A phenylalanine juts from a helix at the center of this binding site, with a tyrosine one turn away and basic side chains nearby. It belongs to the target, an RNA polymerase sigma-70 factor of the ECF subfamily from Bacteroidota.

Target sequence: MKKLSDEELFTMIRLDNERAFTAVFDRYNQPLFRHVYQRTGSETETEEILQNIFISLWKNRQTIVIKDSIRPYLMGAAKRSVFAYYSRTAVEIEHSQLLLARAEPFEYPAEEFMIARELETILDHEVEKMPSTMRQIFLLSRKEHLSVREIASMLSVSEQTVKNNITLASKILRGKLSARHMIQLIPFLLFLS

The starting design is a helical minibinder of 63 residues: MSKLDKDDPEDRELYDFLSEMYGEEVAENDEFDEDEREEIKNAVKYFKKNPEEFREVVKRVKE

All structures here are computational predictions, and each outcome is calculated from the modelled interface, not measured. Every variant makes its changes to the binder and is compared with the parent, the best design up to that point.

## Positions 46 and 47

What happens with Y to P at position 46 and F to D at position 47?

Predicted affinity is lower. In the parent's third helix, Y46 lies against target T89, A90 and I93, and F47 meets target Y86. The variant cannot be placed reliably, but proline tends to break helices and aspartate puts a charge where a ring was, so either could be responsible.

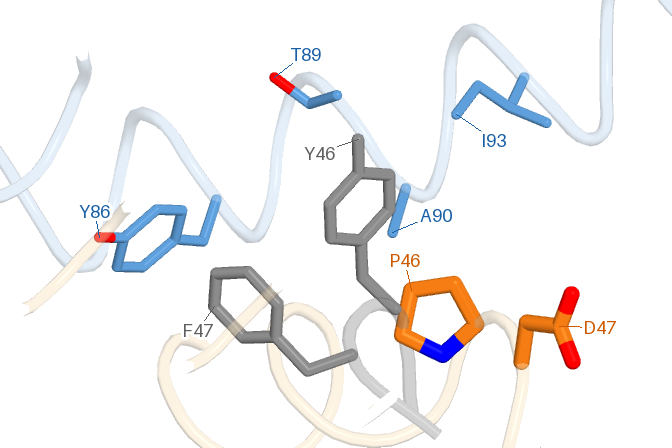
Y to P at position 46 and F to D at position 47 are overlaid on the parent's pose, with old side chains gray, new ones orange, and target Y86, T89, A90 and I93 blue. These views use one predicted model apiece and draw its polar contacts as dashes; the description keeps to bonds found in a majority of the models.

## Positions 18 and 39

How does the binder take L to F at position 18 with E to K at position 39?

The pair is predicted to be tolerated, with no clear gain, so the parent stays. Both original residues touch target F83, and binder E39 also reaches target A84 and S87. The variant's pose is uncertain, leaving it unexplained why added bulk and a reversed charge together matter so little.

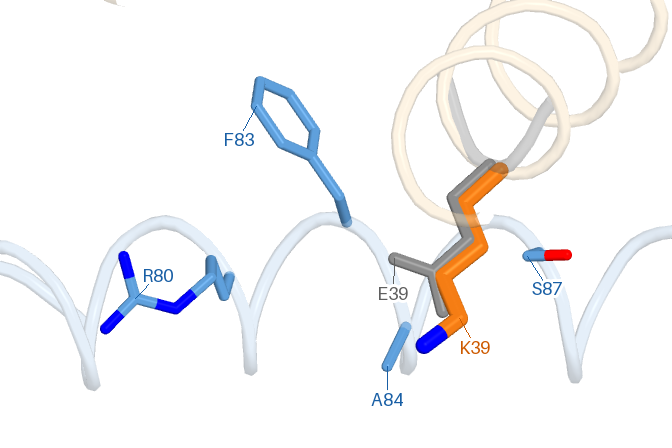
E to K at position 39 is shown with target R80, F83, A84 and S87.

## Positions 43 and 60

What follows from A to L at position 43 and R to M at position 60?

Computed binding goes down. The parent's small A43 sits against target Y86, while its R60 hydrogen-bonds to the backbone of target Q38. Leucine may crowd the first spot, and methionine's side chain cannot donate that bond, though there is no dependable pose to check either idea.

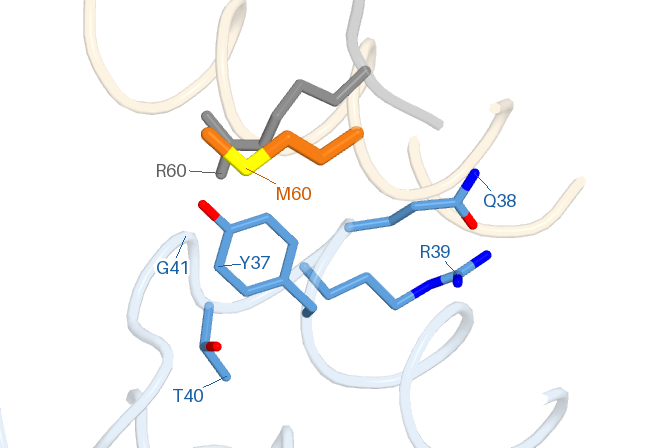
R to M at position 60 is laid onto the parent's pose beside target Q38 and R39.

## Positions 39 and 46

What about E to D at position 39 together with Y to L at position 46?

This combination is predicted to destabilize the complex. It shortens the side chain lying along target F83, A84 and S87 and removes the ring covering target T89, A90 and I93. Lost surface contact is a plausible cause, but the new arrangement is unresolved.

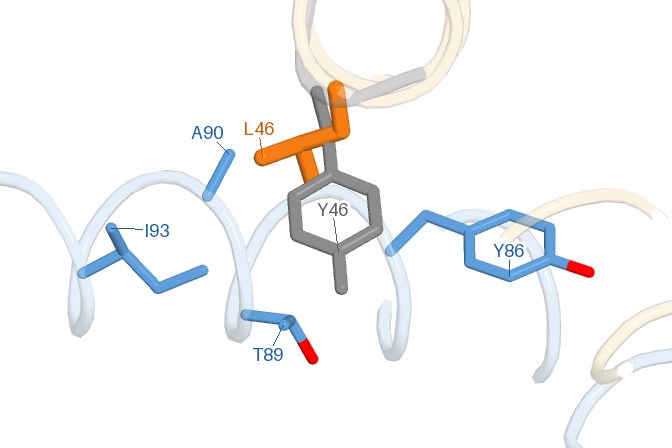
Y to L at position 46 appears on the parent's pose with target Y86, T89, A90 and I93.

## Position 42

What does N to E at position 42 do alone?

It is predicted to be damaging. Binder N42 rests against target S87 and hydrogen-bonds to it. Glutamate is longer and charged, and may fit that small hydroxyl less well, although the variant yields no trustworthy pose.

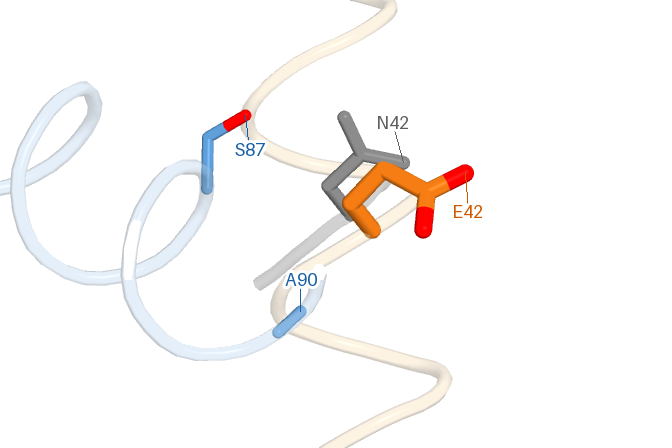
N to E at position 42 is superimposed on the parent's pose near target S87 and A90.

## Positions 17 and 47

How do F to M at position 17 and F to V at position 47 fare?

The variant has lower predicted affinity. Both of the parent's phenylalanines contact target Y86, from different helices. Where the replacements settle is unclear, but a flexible methionine and a short valine probably cover the tyrosine less fully.

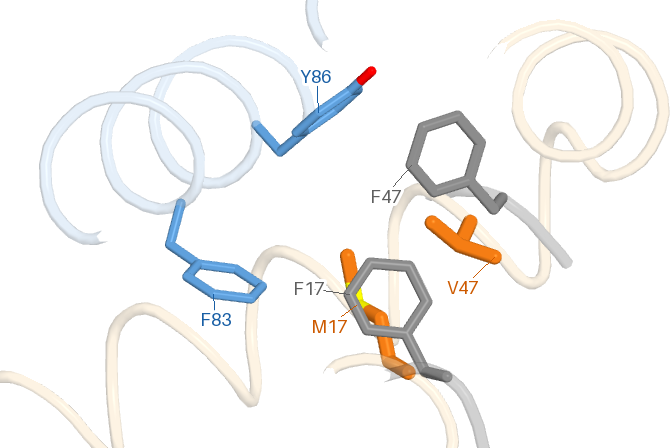
F to M at position 17 and F to V at position 47 are drawn with target F83 and Y86.

## Positions 22 and 45

What comes of Y to R at position 22 with K to Q at position 45?

Computed binding falls. Binder Y22 nestles among target H35, R39, K79 and F83, whereas binder K45 has no lasting contact. An arginine among those basic residues could be repelled, making position 22 the likelier cause, though the variant's placement is uncertain.

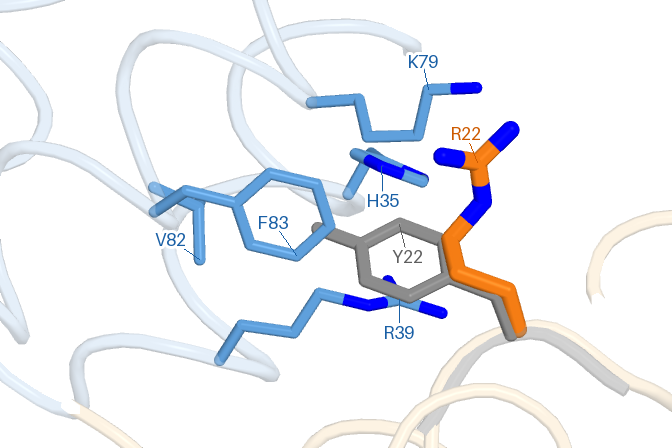
Y to R at position 22 is set on the parent's pose among target H35, R39, K79 and F83.

## Positions 18 and 61

What is the effect of L to V at position 18 plus V to N at position 61?

Predicted affinity is essentially unchanged, and the starting design remains the parent. Binder V18 only grazes target F83, which the leucine pressed against. Binder N61 keeps the contact with target R39 but drops target Q38, and binder M21 leaves target Y86.

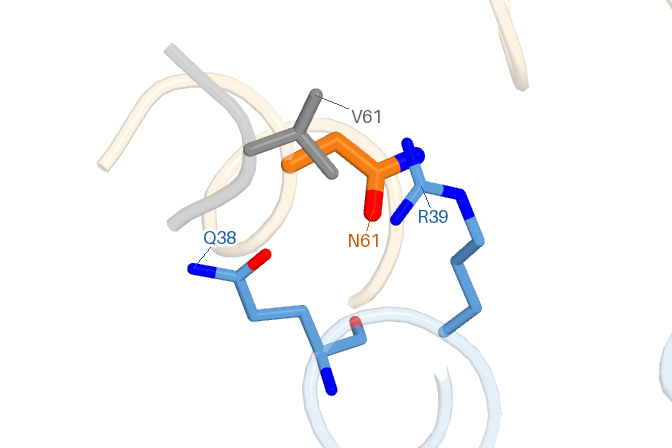
V to N at position 61 is shown beside target Q38 and R39.

## Position 18

And L to V at position 18 by itself?

Predicted affinity is higher, and this variant becomes the parent. The contacts do not explain the gain, since valine again makes less contact with target F83 than leucine does. The comparison does suggest that asparagine at position 61 cancels the benefit in the previous variant, perhaps because a polar amide suits the carbon stems of target Q38 and R39 poorly.

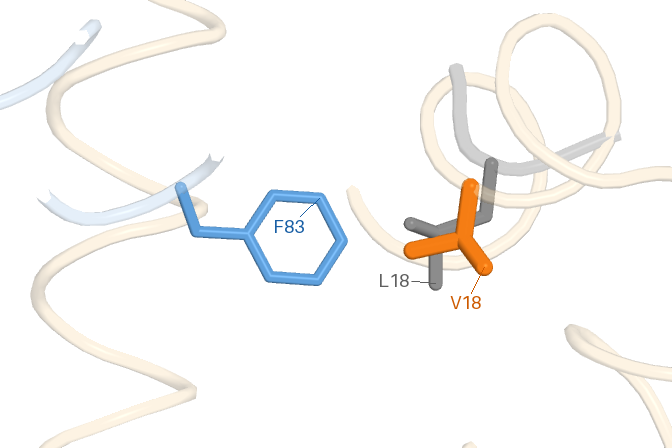
L to V at position 18 is shown next to target F83.

## Positions 39 and 40

Where do E to T at position 39 and I to Y at position 40 lead?

Together they are predicted to destabilize the complex. The parent's E39 and I40 both border target F83. Threonine is less comfortable in a helix, and tyrosine may be too large for the isoleucine's space, but no reliable pose distinguishes these possibilities.

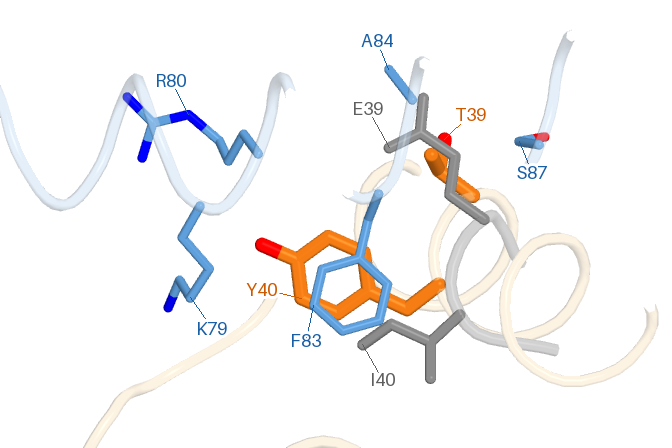
E to T at position 39 and I to Y at position 40 appear with target K79, R80, F83, A84 and S87.

## Positions 39 and 63

What if E to D at position 39 is paired with E to D at position 63?

Computed binding goes up sharply, and both changes carry forward. Binder D39 still touches target F83, A84 and S87 and adds a hydrogen bond to that serine, while position 63 loses a faint contact with target R34. Elsewhere, binder V26 reaches target K79, and binder Y46 replaces M21 and A43 against target Y86.

The shorter carboxylate may be well placed for the serine hydroxyl, though neither change is tested alone. Aspartate also appears in the earlier variant with leucine at position 46, which hints that the leucine is the liability there.

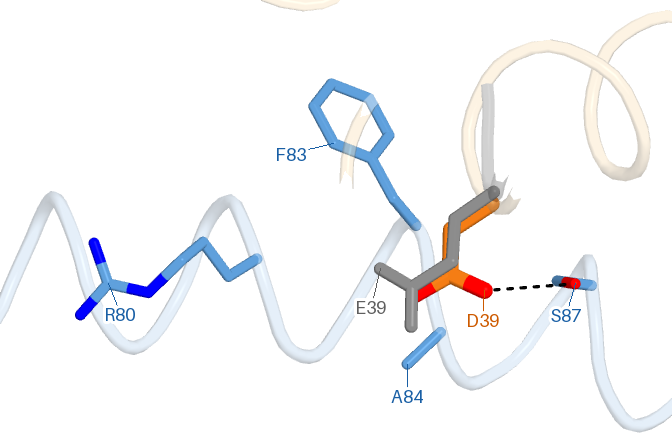
E to D at position 39 is drawn with target R80, F83, A84 and S87.

## Positions 40 and 61

How does the complex respond to I to F at position 40 and V to Y at position 61?

Predicted affinity is far lower. In the parent, I40 meets target F83 and V61 meets target R39. Both compact side chains become large rings, so crowding is a reasonable guess, but the model cannot settle on a pose.

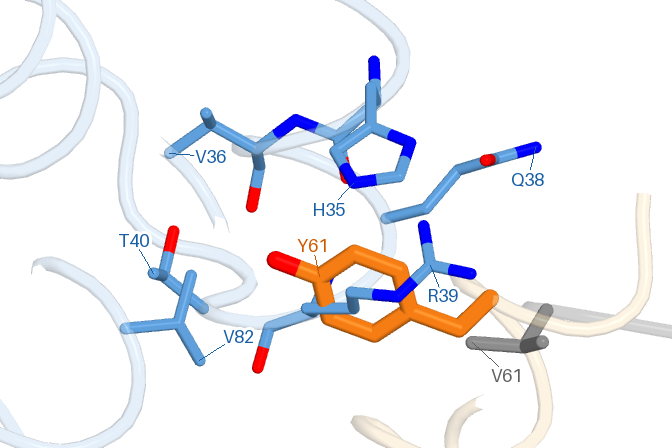
V to Y at position 61 is overlaid on the parent's pose near target H35, Q38 and R39.

## Position 42 again

What does N to K at position 42 bring?

Computed binding goes down. The lysine still touches target S87 but no longer hydrogen-bonds to it. Binder F17, M21 and A43 gain contact with target Y86 as binder Y46 loses it. Since glutamate also lowers predicted affinity here, the position seems to prefer a short, neutral hydrogen-bonding group to a long side chain of either charge.

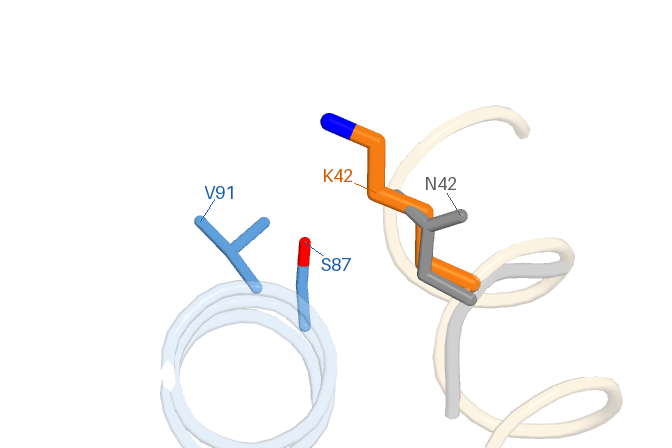
N to K at position 42 is shown with target S87 and V91.

## Positions 30 and 61

What results from D to Q at position 30 and V to W at position 61?

The pair is predicted to be severely damaging. Binder D30 forms a salt bridge with target K79 that neutral glutamine cannot reproduce, and tryptophan is much bulkier than the valine beside target R39. Either could matter, and the variant's binding geometry remains undetermined.

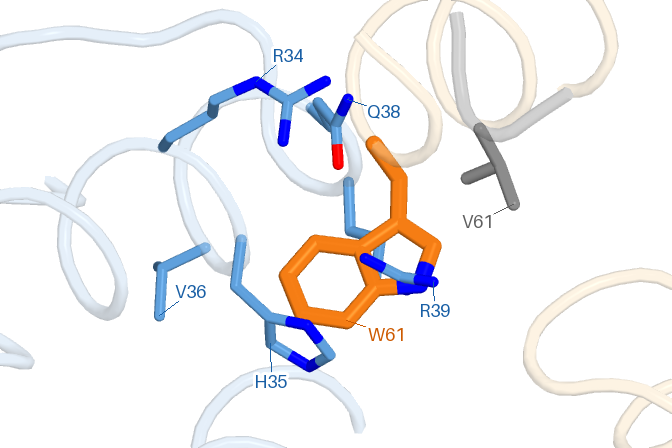
V to W at position 61 is placed on the parent's pose by target R34, H35, Q38 and R39.

## Positions 17 and 35

How do F to L at position 17 and D to E at position 35 turn out?

They are predicted to be advantageous, and both join the parent. Binder L17 lies against target F83, as the phenylalanine does by this stage, and position 35 has no persistent target contact either way. Binder V18 and M21 now also close onto target F83, and the backbone of binder R60 gains a hydrogen bond to target Q38. The smaller leucine may let the first helix sit closer, while glutamate may favor the third helix's fold; their shares cannot be separated.

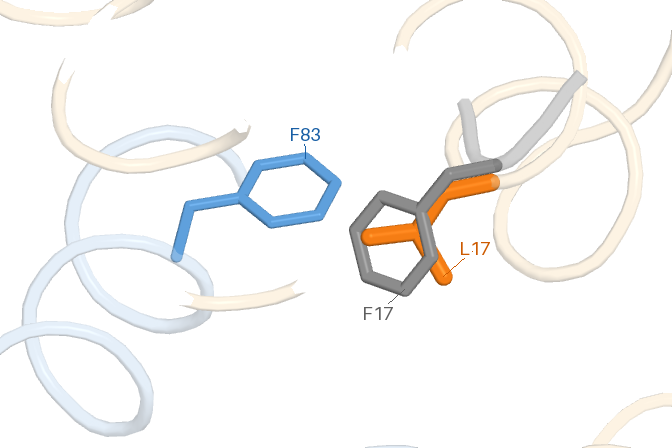
F to L at position 17 is drawn beside target F83.

## Positions 22 and 47

What happens with Y to E at position 22 and F to Y at position 47?

Computed binding drops steeply, despite new polar contacts. Binder E22 hydrogen-bonds to target H35 and forms a salt bridge with target R39, and binder Y47 hydrogen-bonds to target Y86. However, binder D30 and E36 lose their salt bridges to target K79, with E36 turning to target R80, and the backbone bond from binder R60 to target Q38 disappears. The new bonds may not repay these losses and the cost of removing water from polar groups.

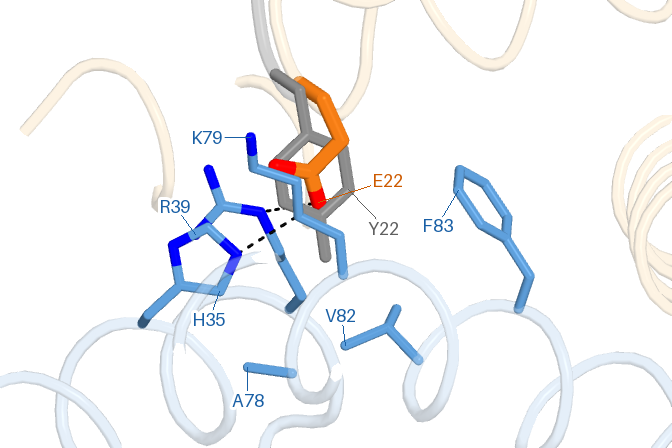
Y to E at position 22 is shown among target H35, R39, K79 and F83.

## Positions 22 and 36

What about Y to V at position 22 with E to D at position 36?

This variant's predicted affinity is lower. Valine keeps contact with target K79 and F83 but falls short of target H35 and R39. Binder D36 stays against target R80 without the salt bridge to target K79. Binder D30 loses its own bridge, binder M21 its packing against target R39, and binder R60 its backbone bond to target Q38. Side-chain reach may matter at both changed positions.

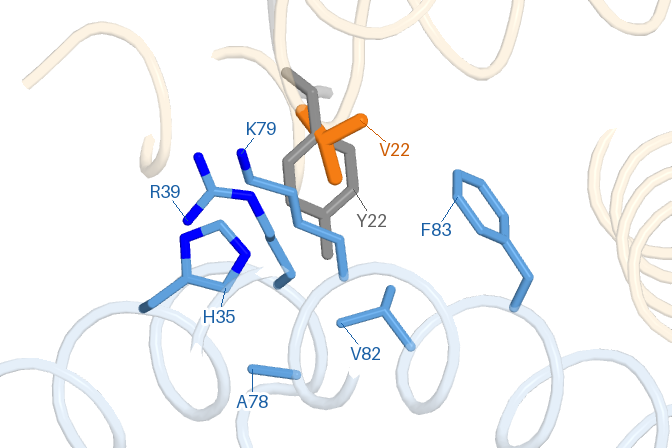
Y to V at position 22 appears with target H35, R39, K79 and F83.

## Positions 47 and 60

What do F to V at position 47 and R to S at position 60 do?

They are predicted to destabilize the complex greatly. Binder V47 no longer reaches target Y86, although binder M21 and A43 move against that ring. Binder S60 gives up the arginine's packing and hydrogen bonds with target Q38 and bonds to target R102 instead. The binder probably loses anchoring at both positions, in unknown proportion.

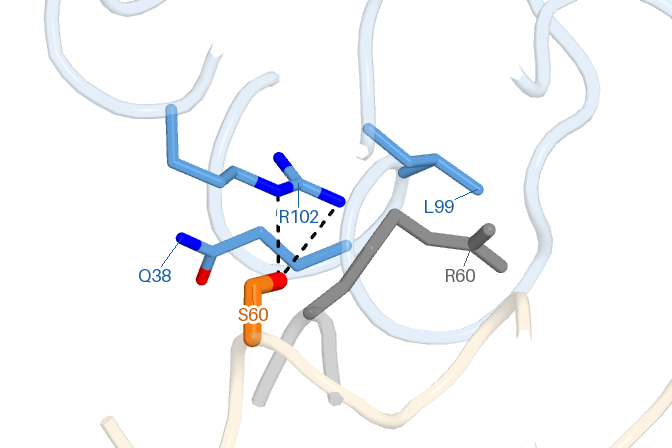
R to S at position 60 is shown with target Q38, L99 and R102, the parent laid onto the variant's pose.

## The best design and its interface

The best design overall has far higher predicted affinity than the start: MSKLDKDDPEDRELYDLVSEMYGEEVAENDEFDEEEREDIKNAVKYFKKNPEEFREVVKRVKD

It carries F to L at position 17, L to V at position 18, D to E at position 35, and E to D at positions 39 and 63.

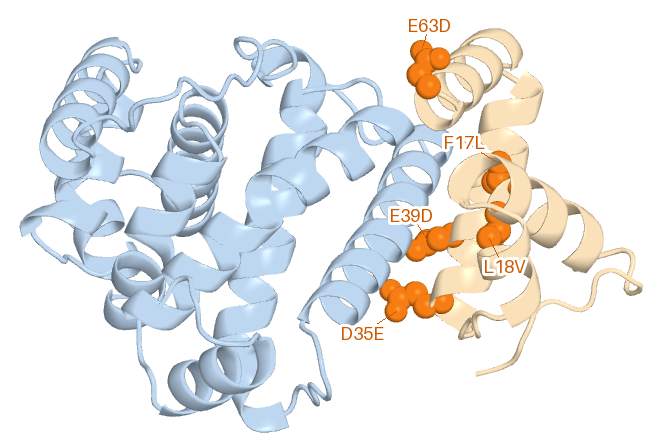
The whole final complex shows the target in pale blue and the binder in pale orange, with side chains that differ from the start as orange spheres.

What does this target want from a binder?

The predictions favor moderately sized nonpolar side chains around target F83, supplied by binder L17, V18, M21 and I40. They favor aromatic rings alongside: binder Y22 spanning target H35, R39, K79 and F83, and binder Y46 and F47 against target Y86.

Around this core, the preferred partners are polar. Short binder D39 and N42 hydrogen-bond to target S87, acidic binder D30 and E36 pair with target K79, and binder R60 holds target Q38. Compact binder V57 and V61 rest against target R39.

The predictions argue against long charged residues at binder position 42. With less certainty, because those changes come in pairs, they also disfavor large rings at positions 40 and 61, removing the rings at 22, 46 or 47, replacing R60, and neutralizing or shortening the acids that reach target K79. An added hydrogen bond or salt bridge is no assurance of higher predicted affinity when existing contacts are lost with it.